Computed mutational analysis of a 69-residue minibinder against 1,4-dihydroxy-2-naphthoyl-CoA hydrolase

The target is 1,4-dihydroxy-2-naphthoyl-CoA hydrolase, a thioesterase from unclassified sequences; the chain used here may be one domain of it. Every structure and every outcome below is computed from modelled complexes of target and binder, not measured, so whether any of these designs really binds is unknown.

Target sequence: MSTPVHRATRQVRFQHCDPAGIVFYPRYFELLEEIVTTWLASLTDAGSEAALLAARGEAPRIERLECRFSRPSLLGEHIDYTLEVRDVDAARVTLDYRIQHGTEERVAGTIVLRWYRFAPRPEAAALPPTLRTRLGPPAQRT

Starting binder sequence: GRFRLGRGMTITLTFRRVGDRWKLEPLVVDIKEPTPESQREMFALLRRILEANDFSPAELERIERELSQ

Modelled complex:
């Protein structure tokens, strides 16, 4: 397997925009969190965020979010999220992300997710082994 | 500026002046003790302070006051 990359597209709708039809910045992060948690959960044995929570009481949580803003996105545009794994360790996944309309960059940055188990109380947890294997170094190592 | 918001959350807002306005670039949030409540509070705060991608001096003062509570 090559370096893991995930892509998702969203259409900008009224609820994402200010009155001028420009995307309200927090919506980028809310969509980013949704896209990331859905993808990571799909790579576990549970297969979905709902199943992961129900079966193990686990979820990734944002430990760090960095973003840079370029040109605004407008009502009706399709924005493309690209997530690329930068690093994976025993407890964390670090992803570089880009949000584009066509070839034009709108937002870019880095998101770090730490794995957590919430029952009986919130505590740090190890990354599920299958998730770490699927996101880890390329199939061939030197 | 850098603002500690308690419960292990820190937000760093860097502004660059463009004419008589200020552009946000970058924004960094660090959360040392993520809980469902702290993550929800982070998004609620961001919705309140990030209404646009550029800001007047008065808007920056308002944001600084809110983060310094």
């Amino acid at each position: 397997m090559s370096t893991p990359v995930h892509r998702a597209t969203r259409q900008v709708r009224f609820q994402h925009c200010d009155p001028a039809g420009i995307v309200f910045y927090p919506r980028y992060f809310e969509l980013l969190e949704e896209i990331v948690t859905t993808w990571l959960a799909s790579l576990t044995d549970a297969g979905s965020e709902a199943a992961l929570l129900a079966a193990r009481g686990e979820a990734p949580r944002i430990e760090r979010l960095e973003c840079r803003f370029s040109r605004p996105s407008l009502l009706g545009e399709h924005i493309d999220y690209t997530l690329e794994v930068r690093d994976v360790d025993a407890a964390r996944v670090t992803l570089d992300y880009r949000i584009q309309h066509g070839t034009e960059e709108r937002v870019a940055g880095t998101i770090v997710l730490r794995w957590y188990r919430f029952a009986p109380r919130p505590e740090a947890a190890a990354l599920p082994p299958t998730l770490r294997t699927r996101l880890g170094p390329p199939a061939q190592r030197t | 500026g850098r603002f500690r918001l308690g419960r292990g959350m820190t937000i760093t807002l860097t502004f660059r002046r463009v004419g008589d306005r200020w552009k946000l670039e970058p924004l960094v949030v660090d959360i040392k003790e993520p809980t469902p409540e702290s993550q929800r509070e982070m998004f609620a705060l961001l919705r309140r302070i990030l209404e646009a991608n550029d800001f007047s001096p008065a808007e920056l003062e308002r944001i600084e006051r809110e983060l310094s509570q």

The target site combines a helix, an exposed strand and nearby loops. The helix presents Tyr25, Pro26, Arg27, Phe29, Glu30 and Glu33; the strand runs from Pro60 to Phe69, alternating charged residues with nonpolar ones. Asp18, Ile22, Val23, Phe24, Phe118 and Pro122 lie in loops at the edges, and Tyr116 sits on another strand.

The starting binder lays its third strand along the target strand, where Leu27, Val29 and Ile31 pair through their backbones with target Cys67, Leu65 and Glu63. Binder Asp30 forms a salt bridge with target Arg64. The binder's first helix covers the target helix: Phe43 and Leu46 pack on Phe29, and Arg47 forms a salt bridge with Glu30. Each mutant below is compared with the parent, the best design up to that point.

1. Mutant N53V replaces a loop residue of the binder. In the parent, Asn53 hydrogen-bonds to target Tyr25 and packs against it. The mutant underperforms strongly in silico, and the parent is kept. The model gives no reliable placement for the complex, so no new contacts can be read. One plausible factor is polarity: the side chain of valine cannot hydrogen-bond as that of asparagine can.

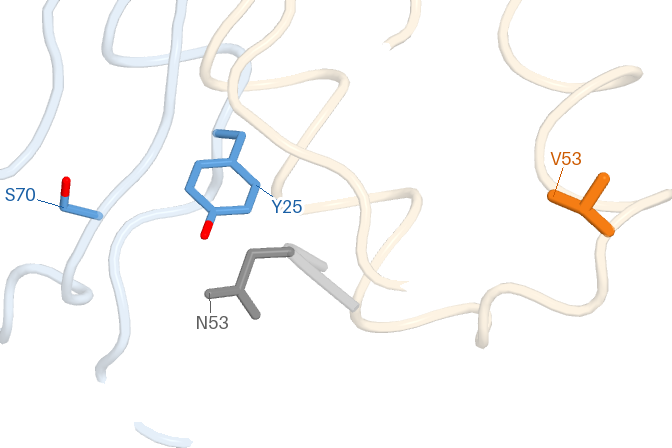
Close-up of N53V laid onto the earlier design's pose, with the old side chain in gray, the new one in orange and target residues Tyr25 and Ser70 in blue. Only one of the repeated predictions is pictured each time, with dashes for its possible hydrogen bonds; a bond that most other predictions lack is treated as absent in the text.

2. Mutant L24F + P36Y changes the start of the binder's third strand and the loop before its helix. Leu24 packs on target Phe69, and Pro36 on target Phe118. The pair is predicted to destabilize the complex severely, so the parent stands. Again the binder cannot be placed with confidence. Both replacements are bulkier than the originals and may crowd their surroundings, but the two effects cannot be separated.

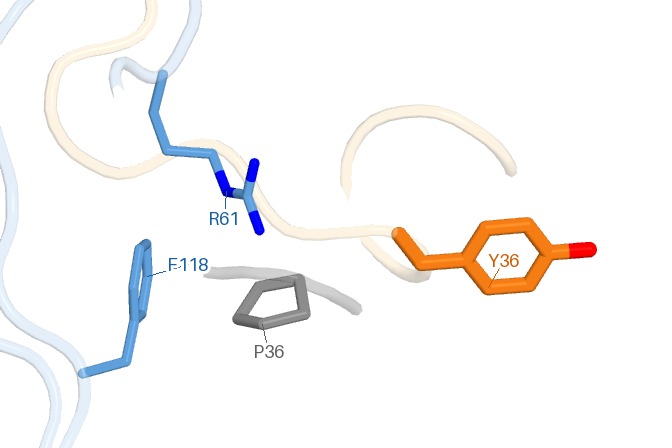
Close-up of P36Y laid onto the earlier design's pose, with target residues Arg61 and Phe118.

3. Mutant I31V + L46G trims one strand residue and one helix residue. Ile31 pairs through its backbone with target Glu63, while Leu46 packs on target Phe29. The predicted effect is strongly negative, and the parent is retained. No dependable interface emerges from the model. Glycine has no side chain to set against Phe29, which may contribute, although I31V was changed at the same time.

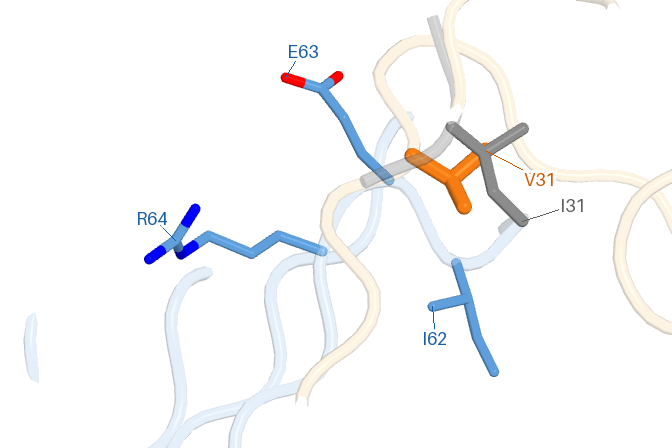
Close-up of I31V laid onto the earlier design's pose, with target residues Ile62, Glu63 and Arg64.

4. Mutant L27V + L46M exchanges nonpolar residues for other nonpolar residues. Leu27 pairs through its backbone with target Cys67 and packs on it; Leu46 packs on Phe29. In silico this mutant falls far below the parent, which remains in place. Its pose is too uncertain to yield contacts. Both replacements are conservative, and nothing in the parent's contacts explains so large a drop.

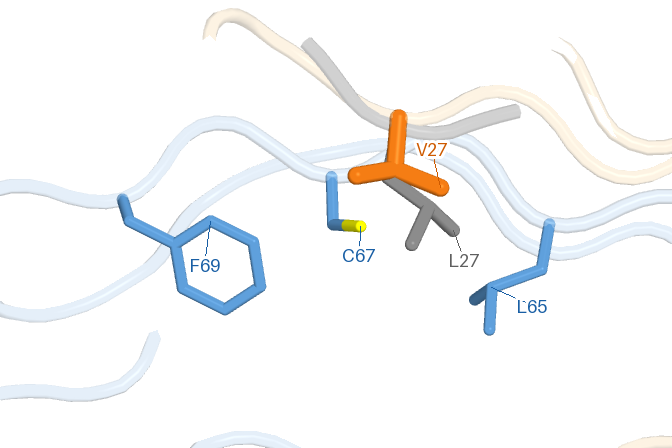
Close-up of L27V, with target residues Leu65, Cys67 and Phe69.

5. Mutant Q39N + A52G shortens a side chain on the binder's helix and removes one in the loop after it. Gln39 packs on target Arg61 and Ile62, and its side chain hydrogen-bonds to the backbone of Ile62. Ala52 only comes near Tyr25. The mutant outperforms the parent in silico and becomes the new parent. Asn39 keeps all the earlier contacts and adds a hydrogen bond to target Glu33, while Gly52 lies near Phe24. Elsewhere, binder Glu25 now packs on Arg68, and the backbones of Thr35 and Pro36 hydrogen-bond to Arg61. The polar amide of asparagine suits the charged Glu33, which may help; the share due to A52G is unknown.

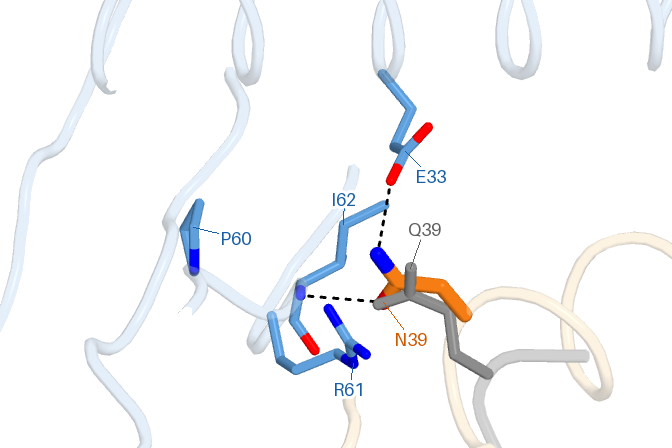
Close-up of Q39N, with target residues Glu33, Pro60, Arg61 and Ile62.

6. Mutant P26R + N53D introduces a charge at each of two binder positions. Pro26, on the third strand, lies close to target Cys67 and Arg68 without firm contact. Asn53 now hydrogen-bonds through its side chain to the backbones of Val23 and Tyr25, and packs on Tyr25. The pair is predicted to stabilize the complex, and it is carried forward as the parent. Arg26 forms a salt bridge with target Glu66 and packs on Arg68, despite the like charge there. Asp53 packs on Ile22, and its backbone hydrogen-bonds to Tyr25. Glu25 exchanges its packing on Arg68 for backbone pairing with Phe69, and Leu27 also reaches Phe69. The attraction between Arg26 and Glu66 is a likely contributor, though N53D is not tested apart from it.

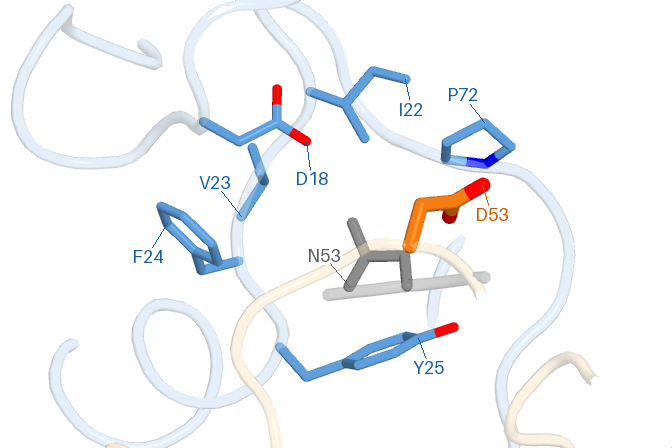
Close-up of N53D, with target residues Asp18, Ile22, Val23, Phe24, Tyr25 and Pro72.

7. Mutant K32R + N39Y pairs a loop change with a large aromatic residue on the helix. Lys32 has no steady contact with the target; Asn39 hydrogen-bonds to Glu33 and to the backbone of Ile62, and packs on Arg61 and Ile62. The mutant underperforms the parent, which is kept. Tyr39 retains these contacts and also packs on Glu33, and the backbone of Leu24 gains a hydrogen bond to Tyr25. However, Thr35 and Pro36 lose their backbone hydrogen bonds to Arg61, and Leu46 loses Pro26. The bulk of tyrosine may disturb the neighboring loop.

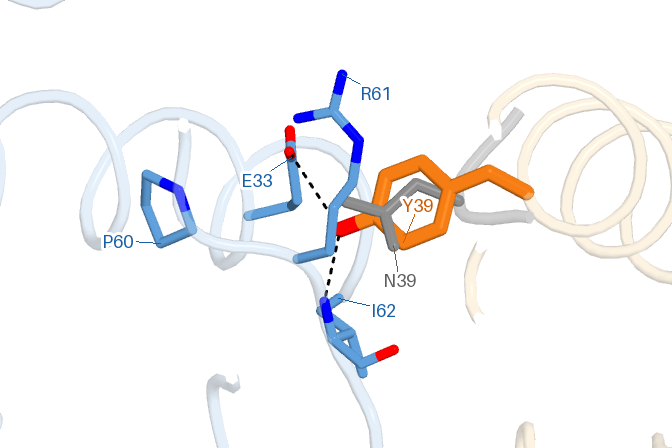
Close-up of N39Y, with target residues Glu33, Pro60, Arg61 and Ile62.

8. Mutant L27Q + D53V makes one position more polar and the other less so. Leu27 packs on target Phe29, Cys67 and Phe69 and pairs through its backbone with Cys67. Asp53 packs on Ile22, with a backbone hydrogen bond to Tyr25. The predicted effect is negative, and the parent does not change. Gln27 keeps its backbone pairing and its packing on both phenylalanines but no longer packs on Cys67. Val53 is merely near Asp18 and Tyr25, and Leu46 loses Phe29. A polar glutamine is probably a poor match for this nonpolar patch, but D53V may share the blame.

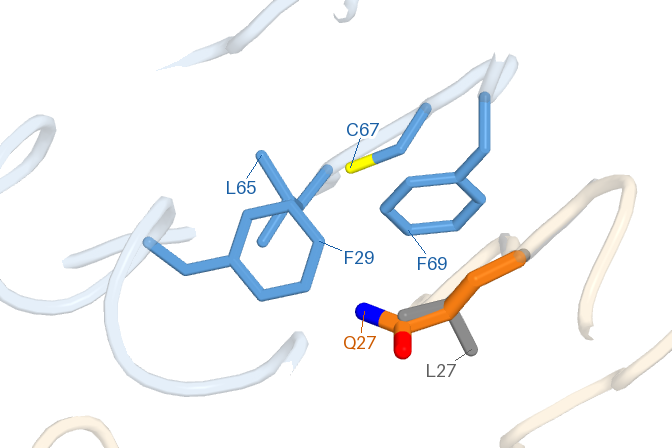
Close-up of L27Q, with target residues Phe29, Leu65, Cys67 and Phe69.

9. Mutant L24A + I31L alters both ends of the pairing strand. Leu24 packs on target Tyr25 and Phe69; Ile31 pairs through its backbone with Glu63 and packs on it. This mutant is predicted to destabilize the complex, leaving the parent in place. Ala24 still touches both aromatic residues, while Leu31 keeps the pairing but loses the packing. Asp53 gains packing on Tyr25 as Phe55 loses it. Alanine offers less nonpolar surface than leucine, a possible cause that the pairing with I31L leaves unproven.

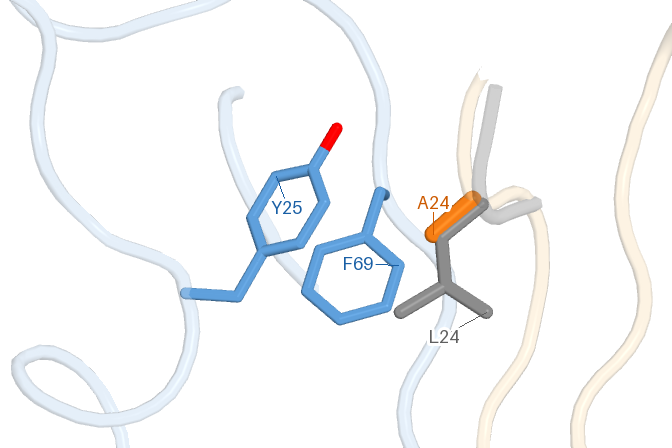
Close-up of L24A, with target residues Tyr25 and Phe69.

10. Mutant R47K + E51R swaps one positive residue for another on the helix and reverses a charge in the following loop. Arg47 packs on target Pro26 and forms a salt bridge with Glu30; Glu51 is only close to Phe24. The mutant is neutral in silico, so the parent is retained. Lys47 keeps the salt bridge and adds packing on Phe24, though it sits near the like-charged Arg27. Arg51 stays at the margin. Either positive side chain can satisfy Glu30, which fits the lack of change.

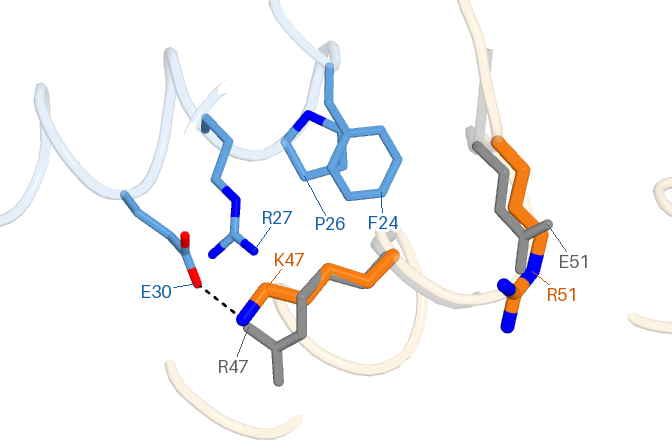
Close-up of R47K + E51R, with target residues Phe24, Pro26, Arg27 and Glu30.

11. Mutant L24R + R47K places a charge at the start of the strand and repeats the lysine replacement on the helix. Leu24 packs on Tyr25 and Phe69, and Arg47 on Pro26, with its salt bridge to Glu30. The mutant underperforms, and the parent holds. Arg24 still packs on both aromatic residues, and Lys47 again keeps Glu30 and adds Phe24. Asp53 loses its packing on Ile22 and its backbone hydrogen bond to Tyr25, and Phe55 also leaves Tyr25. A charged side chain may suit this aromatic pocket less well than leucine, but the mutant does not isolate L24R.

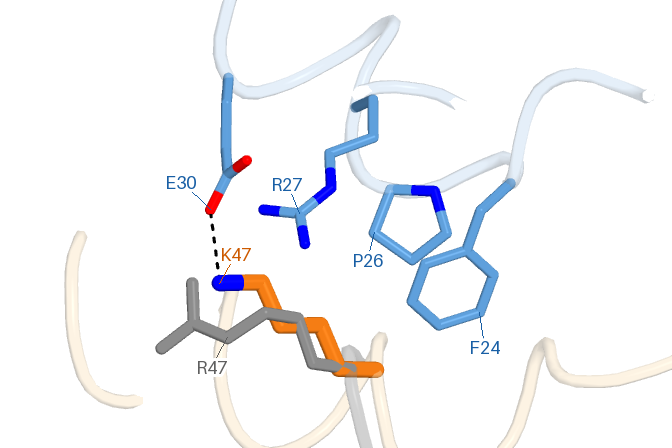
Close-up of R47K, with target residues Phe24, Pro26, Arg27 and Glu30.

12. Mutant R26D + P34F reverses a charge on the strand and enlarges a loop residue. Arg26 forms a salt bridge with target Glu66 and packs on Arg68; Pro34 packs on Glu63. The predicted effect is negative, and the parent carries on. Asp26 is only near Cys67, Arg68 and Phe69. Phe34 packs more widely, on Arg61, Glu63 and Tyr116, and the backbone of Leu24 gains a hydrogen bond to Tyr25. These gains do not compensate in the prediction, perhaps because aspartate carries the same charge as Glu66.

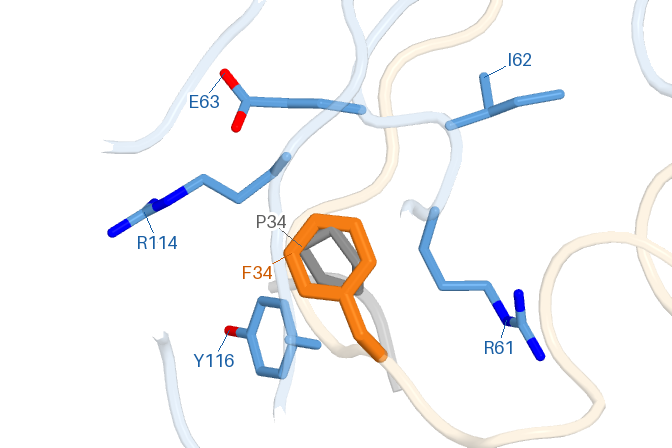
Close-up of P34F, with target residues Arg61, Ile62, Glu63, Arg114 and Tyr116.

13. Mutant L46A is a single replacement on the binder's helix, where Leu46 packs on target Pro26 and Phe29. It is predicted to stabilize the complex and becomes the parent. Ala46 still packs on both residues. Around it, the backbone of Leu24 gains a hydrogen bond to Tyr25, Met42 reaches Phe29 and Phe43 reaches Ile62. In exchange, Leu27 loses Phe69, Arg47 loses Pro26 and Leu50 loses Tyr25. The smaller side chain may give its neighbors room to settle, and here the gain belongs to one replacement alone.

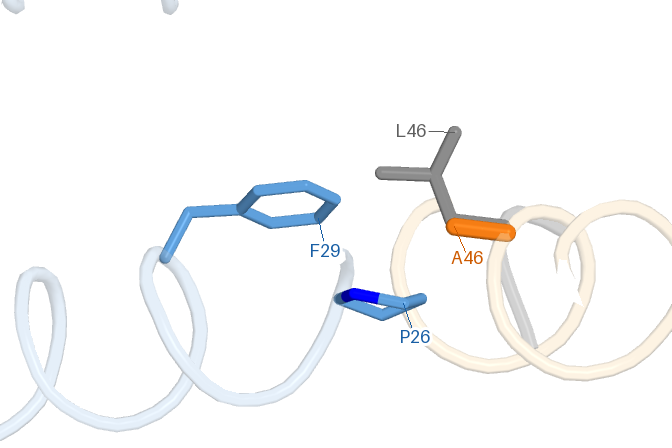
Close-up of L46A, with target residues Pro26 and Phe29.

14. Mutant R26F + L27Q changes two adjacent strand residues. Arg26 packs on target Glu66 and Arg68 and forms a salt bridge with Glu66, with the like-charged Arg64 close by. Leu27 packs on Phe29 and Cys67 and pairs with Cys67 through its backbone. The mutant falls far short of the parent in silico and is not adopted. Neither new residue keeps a steady contact with the target. Phenylalanine cannot replace the salt bridge, which may matter, but the contribution of L27Q cannot be removed from the result.

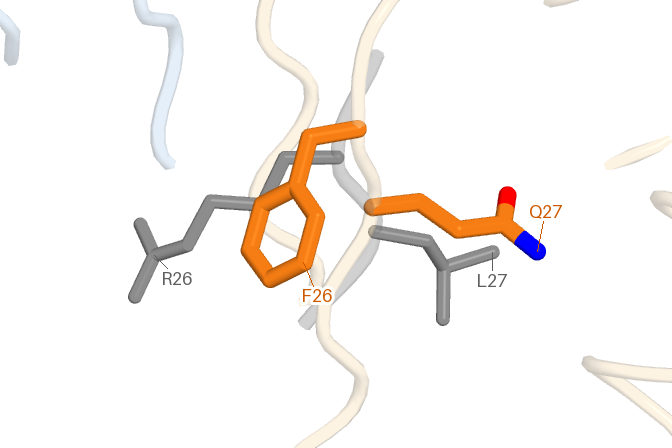
Close-up of R26F + L27Q, with the old binder laid onto the new pose and no target residue close enough to be drawn.

15. Mutant V28Y + G52Q enlarges one strand residue and one loop residue. Val28 packs on target Glu66, and Gly52 is near Phe24 and Tyr25. The prediction shows essentially no change, and the parent remains. Tyr28 packs on both Arg64 and Glu66; Gln52 is as peripheral as glycine. Binder Glu51 packs on Phe24 and gains a salt bridge with Arg27, while Asp30 loses its salt bridge with Arg64, and Arg26 moves away from Arg64. One salt bridge gained against one lost may explain the balance.

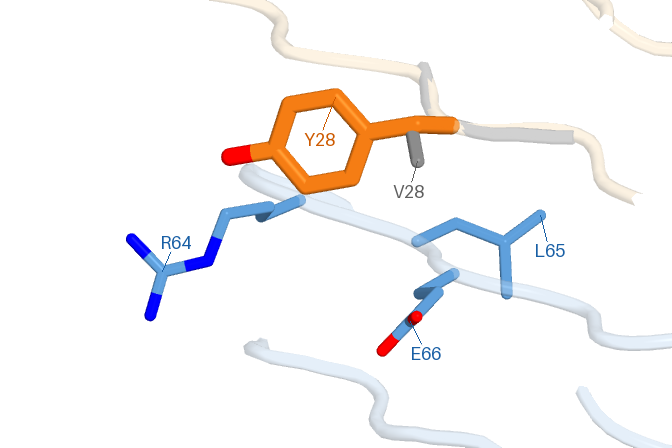
Close-up of V28Y, with target residues Arg64, Leu65 and Glu66.

16. Mutant L24F + N39F installs two phenylalanines. Leu24 packs on Tyr25 and Phe69, with a backbone hydrogen bond to Tyr25. Asn39 hydrogen-bonds to Glu33 and to the backbone of Ile62, and packs on Arg61 and Ile62. The pair is predicted to destabilize the complex severely, and the parent is kept. Phe24 retains its packing but not its hydrogen bond. Phe39 packs on Phe29, Glu33 and Ile62 without any hydrogen bond. Ile31 gains Glu63, and Arg47 gains Phe24 and Pro26, whereas Leu27 loses Cys67, and Thr35 and Pro36 lose their backbone hydrogen bonds to Arg61. The nonpolar side chain of Phe39 cannot replace the polar contacts of asparagine, a likely part of the loss.

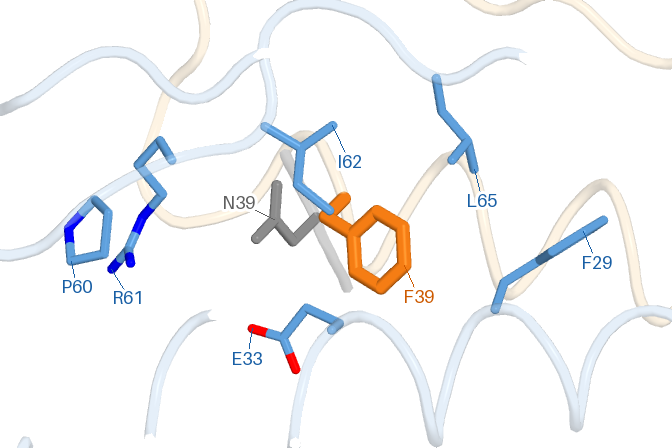
Close-up of N39F, with target residues Phe29, Glu33, Pro60, Arg61, Ile62 and Leu65.

17. Mutant V29I + D53V enlarges a strand residue and makes the loop position nonpolar. Val29 pairs through its backbone with target Leu65. Asp53 packs on Ile22 and hydrogen-bonds to Tyr25 through its backbone. The mutant outperforms the parent and replaces it. Ile29 keeps the pairing; Val53 keeps the backbone hydrogen bond and packs on Asp18, Ile22 and Phe24, while Phe43 loses Ile62. Nonpolar valine suits Ile22 and Phe24, a plausible reason, although V29I may also contribute. The same valine fares poorly in mutants 1 and 8, so its value appears to depend on the rest of the binder.

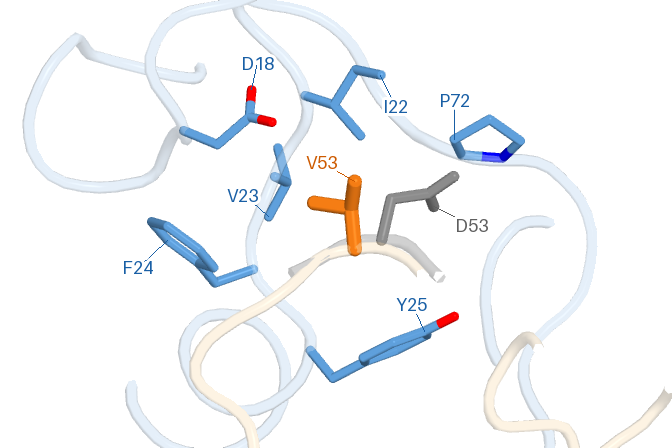
Close-up of D53V, with target residues Asp18, Ile22, Val23, Phe24, Tyr25 and Pro72.

18. Mutant L27M + I29S alters two residues of the pairing strand. Leu27 packs on Phe29 and Cys67 and pairs with Cys67; Ile29 pairs with Leu65, both through their backbones. The predicted effect is strongly negative, and the parent stays. The binder shifts on the target, and neither new residue holds a steady contact. Also lost are the backbone hydrogen bonds from Leu24 to Tyr25 and from Thr35 to Arg61, and the packing of Pro34 on Arg61. Serine is smaller and more polar than isoleucine, which may weaken the strand, but L27M is an equally open suspect.

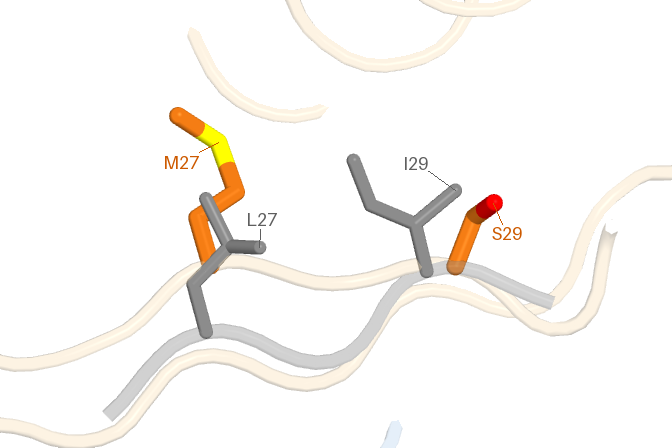
Close-up of L27M + I29S, with the old binder laid onto the new pose and no target residue close enough to be drawn.

19. Mutant N39T tests the helix position alone. Asn39 hydrogen-bonds to Glu33 and to the backbone of Ile62, and packs on Arg61 and Ile62. The mutant performs on a par with the parent in silico, so the parent is not replaced. Thr39 keeps the hydrogen bond to the backbone of Ile62 and packs on Glu33 and Ile62, but loses the hydrogen bond to Glu33 and the packing on Arg61. Phe43 gains Ile62; Pro34 loses Arg61, Thr35 its backbone hydrogen bond to Arg61, and Met42 its packing on Phe29. Threonine is also small and polar, which may be why it serves about as well.

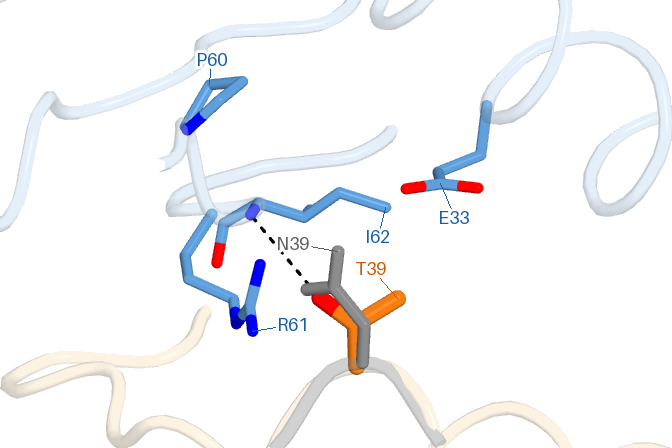
Close-up of N39T, with target residues Glu33, Pro60, Arg61 and Ile62.

The best design overall is mutant 17, which carries P26R, V29I, Q39N, L46A, A52G and N53V relative to the start. It is predicted to bind far better than the starting design, and its modelled interface is confident.

Final binder sequence: GRFRLGRGMTITLTFRRVGDRWKLERLVIDIKEPTPESNREMFALARRILEGVDFSPAELERIERELSQ

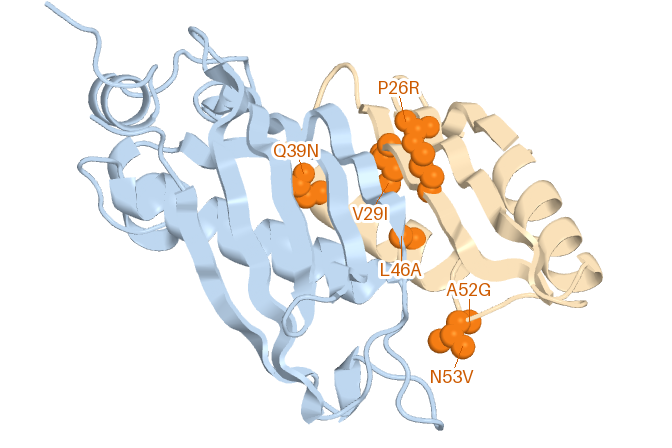
The whole final complex, with the target in pale blue, the binder in pale orange and the side chains that differ from the start shown as orange spheres.

What the predictions favor for this target is, first, a binder strand that pairs with the target strand at Glu63, Leu65 and Cys67. Binder positions 27, 29 and 31 carry that pairing. Leucine is favored at 27, where valine, glutamine and methionine all accompany losses, and isoleucine at 29, where serine accompanies a collapse. Leucine is also favored at 24, beside Tyr25 and Phe69: phenylalanine, alanine and arginine each appear in weaker mutants. All these replacements came in pairs, so the individual penalties remain uncertain. Position 26 faces Glu66 and favors a positive side chain; aspartate and phenylalanine are best avoided there, with the same caution.

On the binder's helix, position 39 favors a small polar residue that can hydrogen-bond to the backbone of Ile62. Asparagine and threonine are predicted to be about equal, whereas the mutants with tyrosine or phenylalanine lose ground. Position 46 favors alanine against Pro26 and Phe29, the clearest single-residue gain. Position 47 needs a positive charge for Glu30, from either arginine or lysine.

Position 53, near Ile22, Phe24 and Tyr25, depends on context: valine belongs to the best design but fails in the starting one, so it is worth retesting whenever its surroundings change. Positions 28, 51 and 52 appear tolerant. The main things to avoid are polar residues at 27, negative charge opposite Glu66 and bulky aromatic side chains at 24 and 39.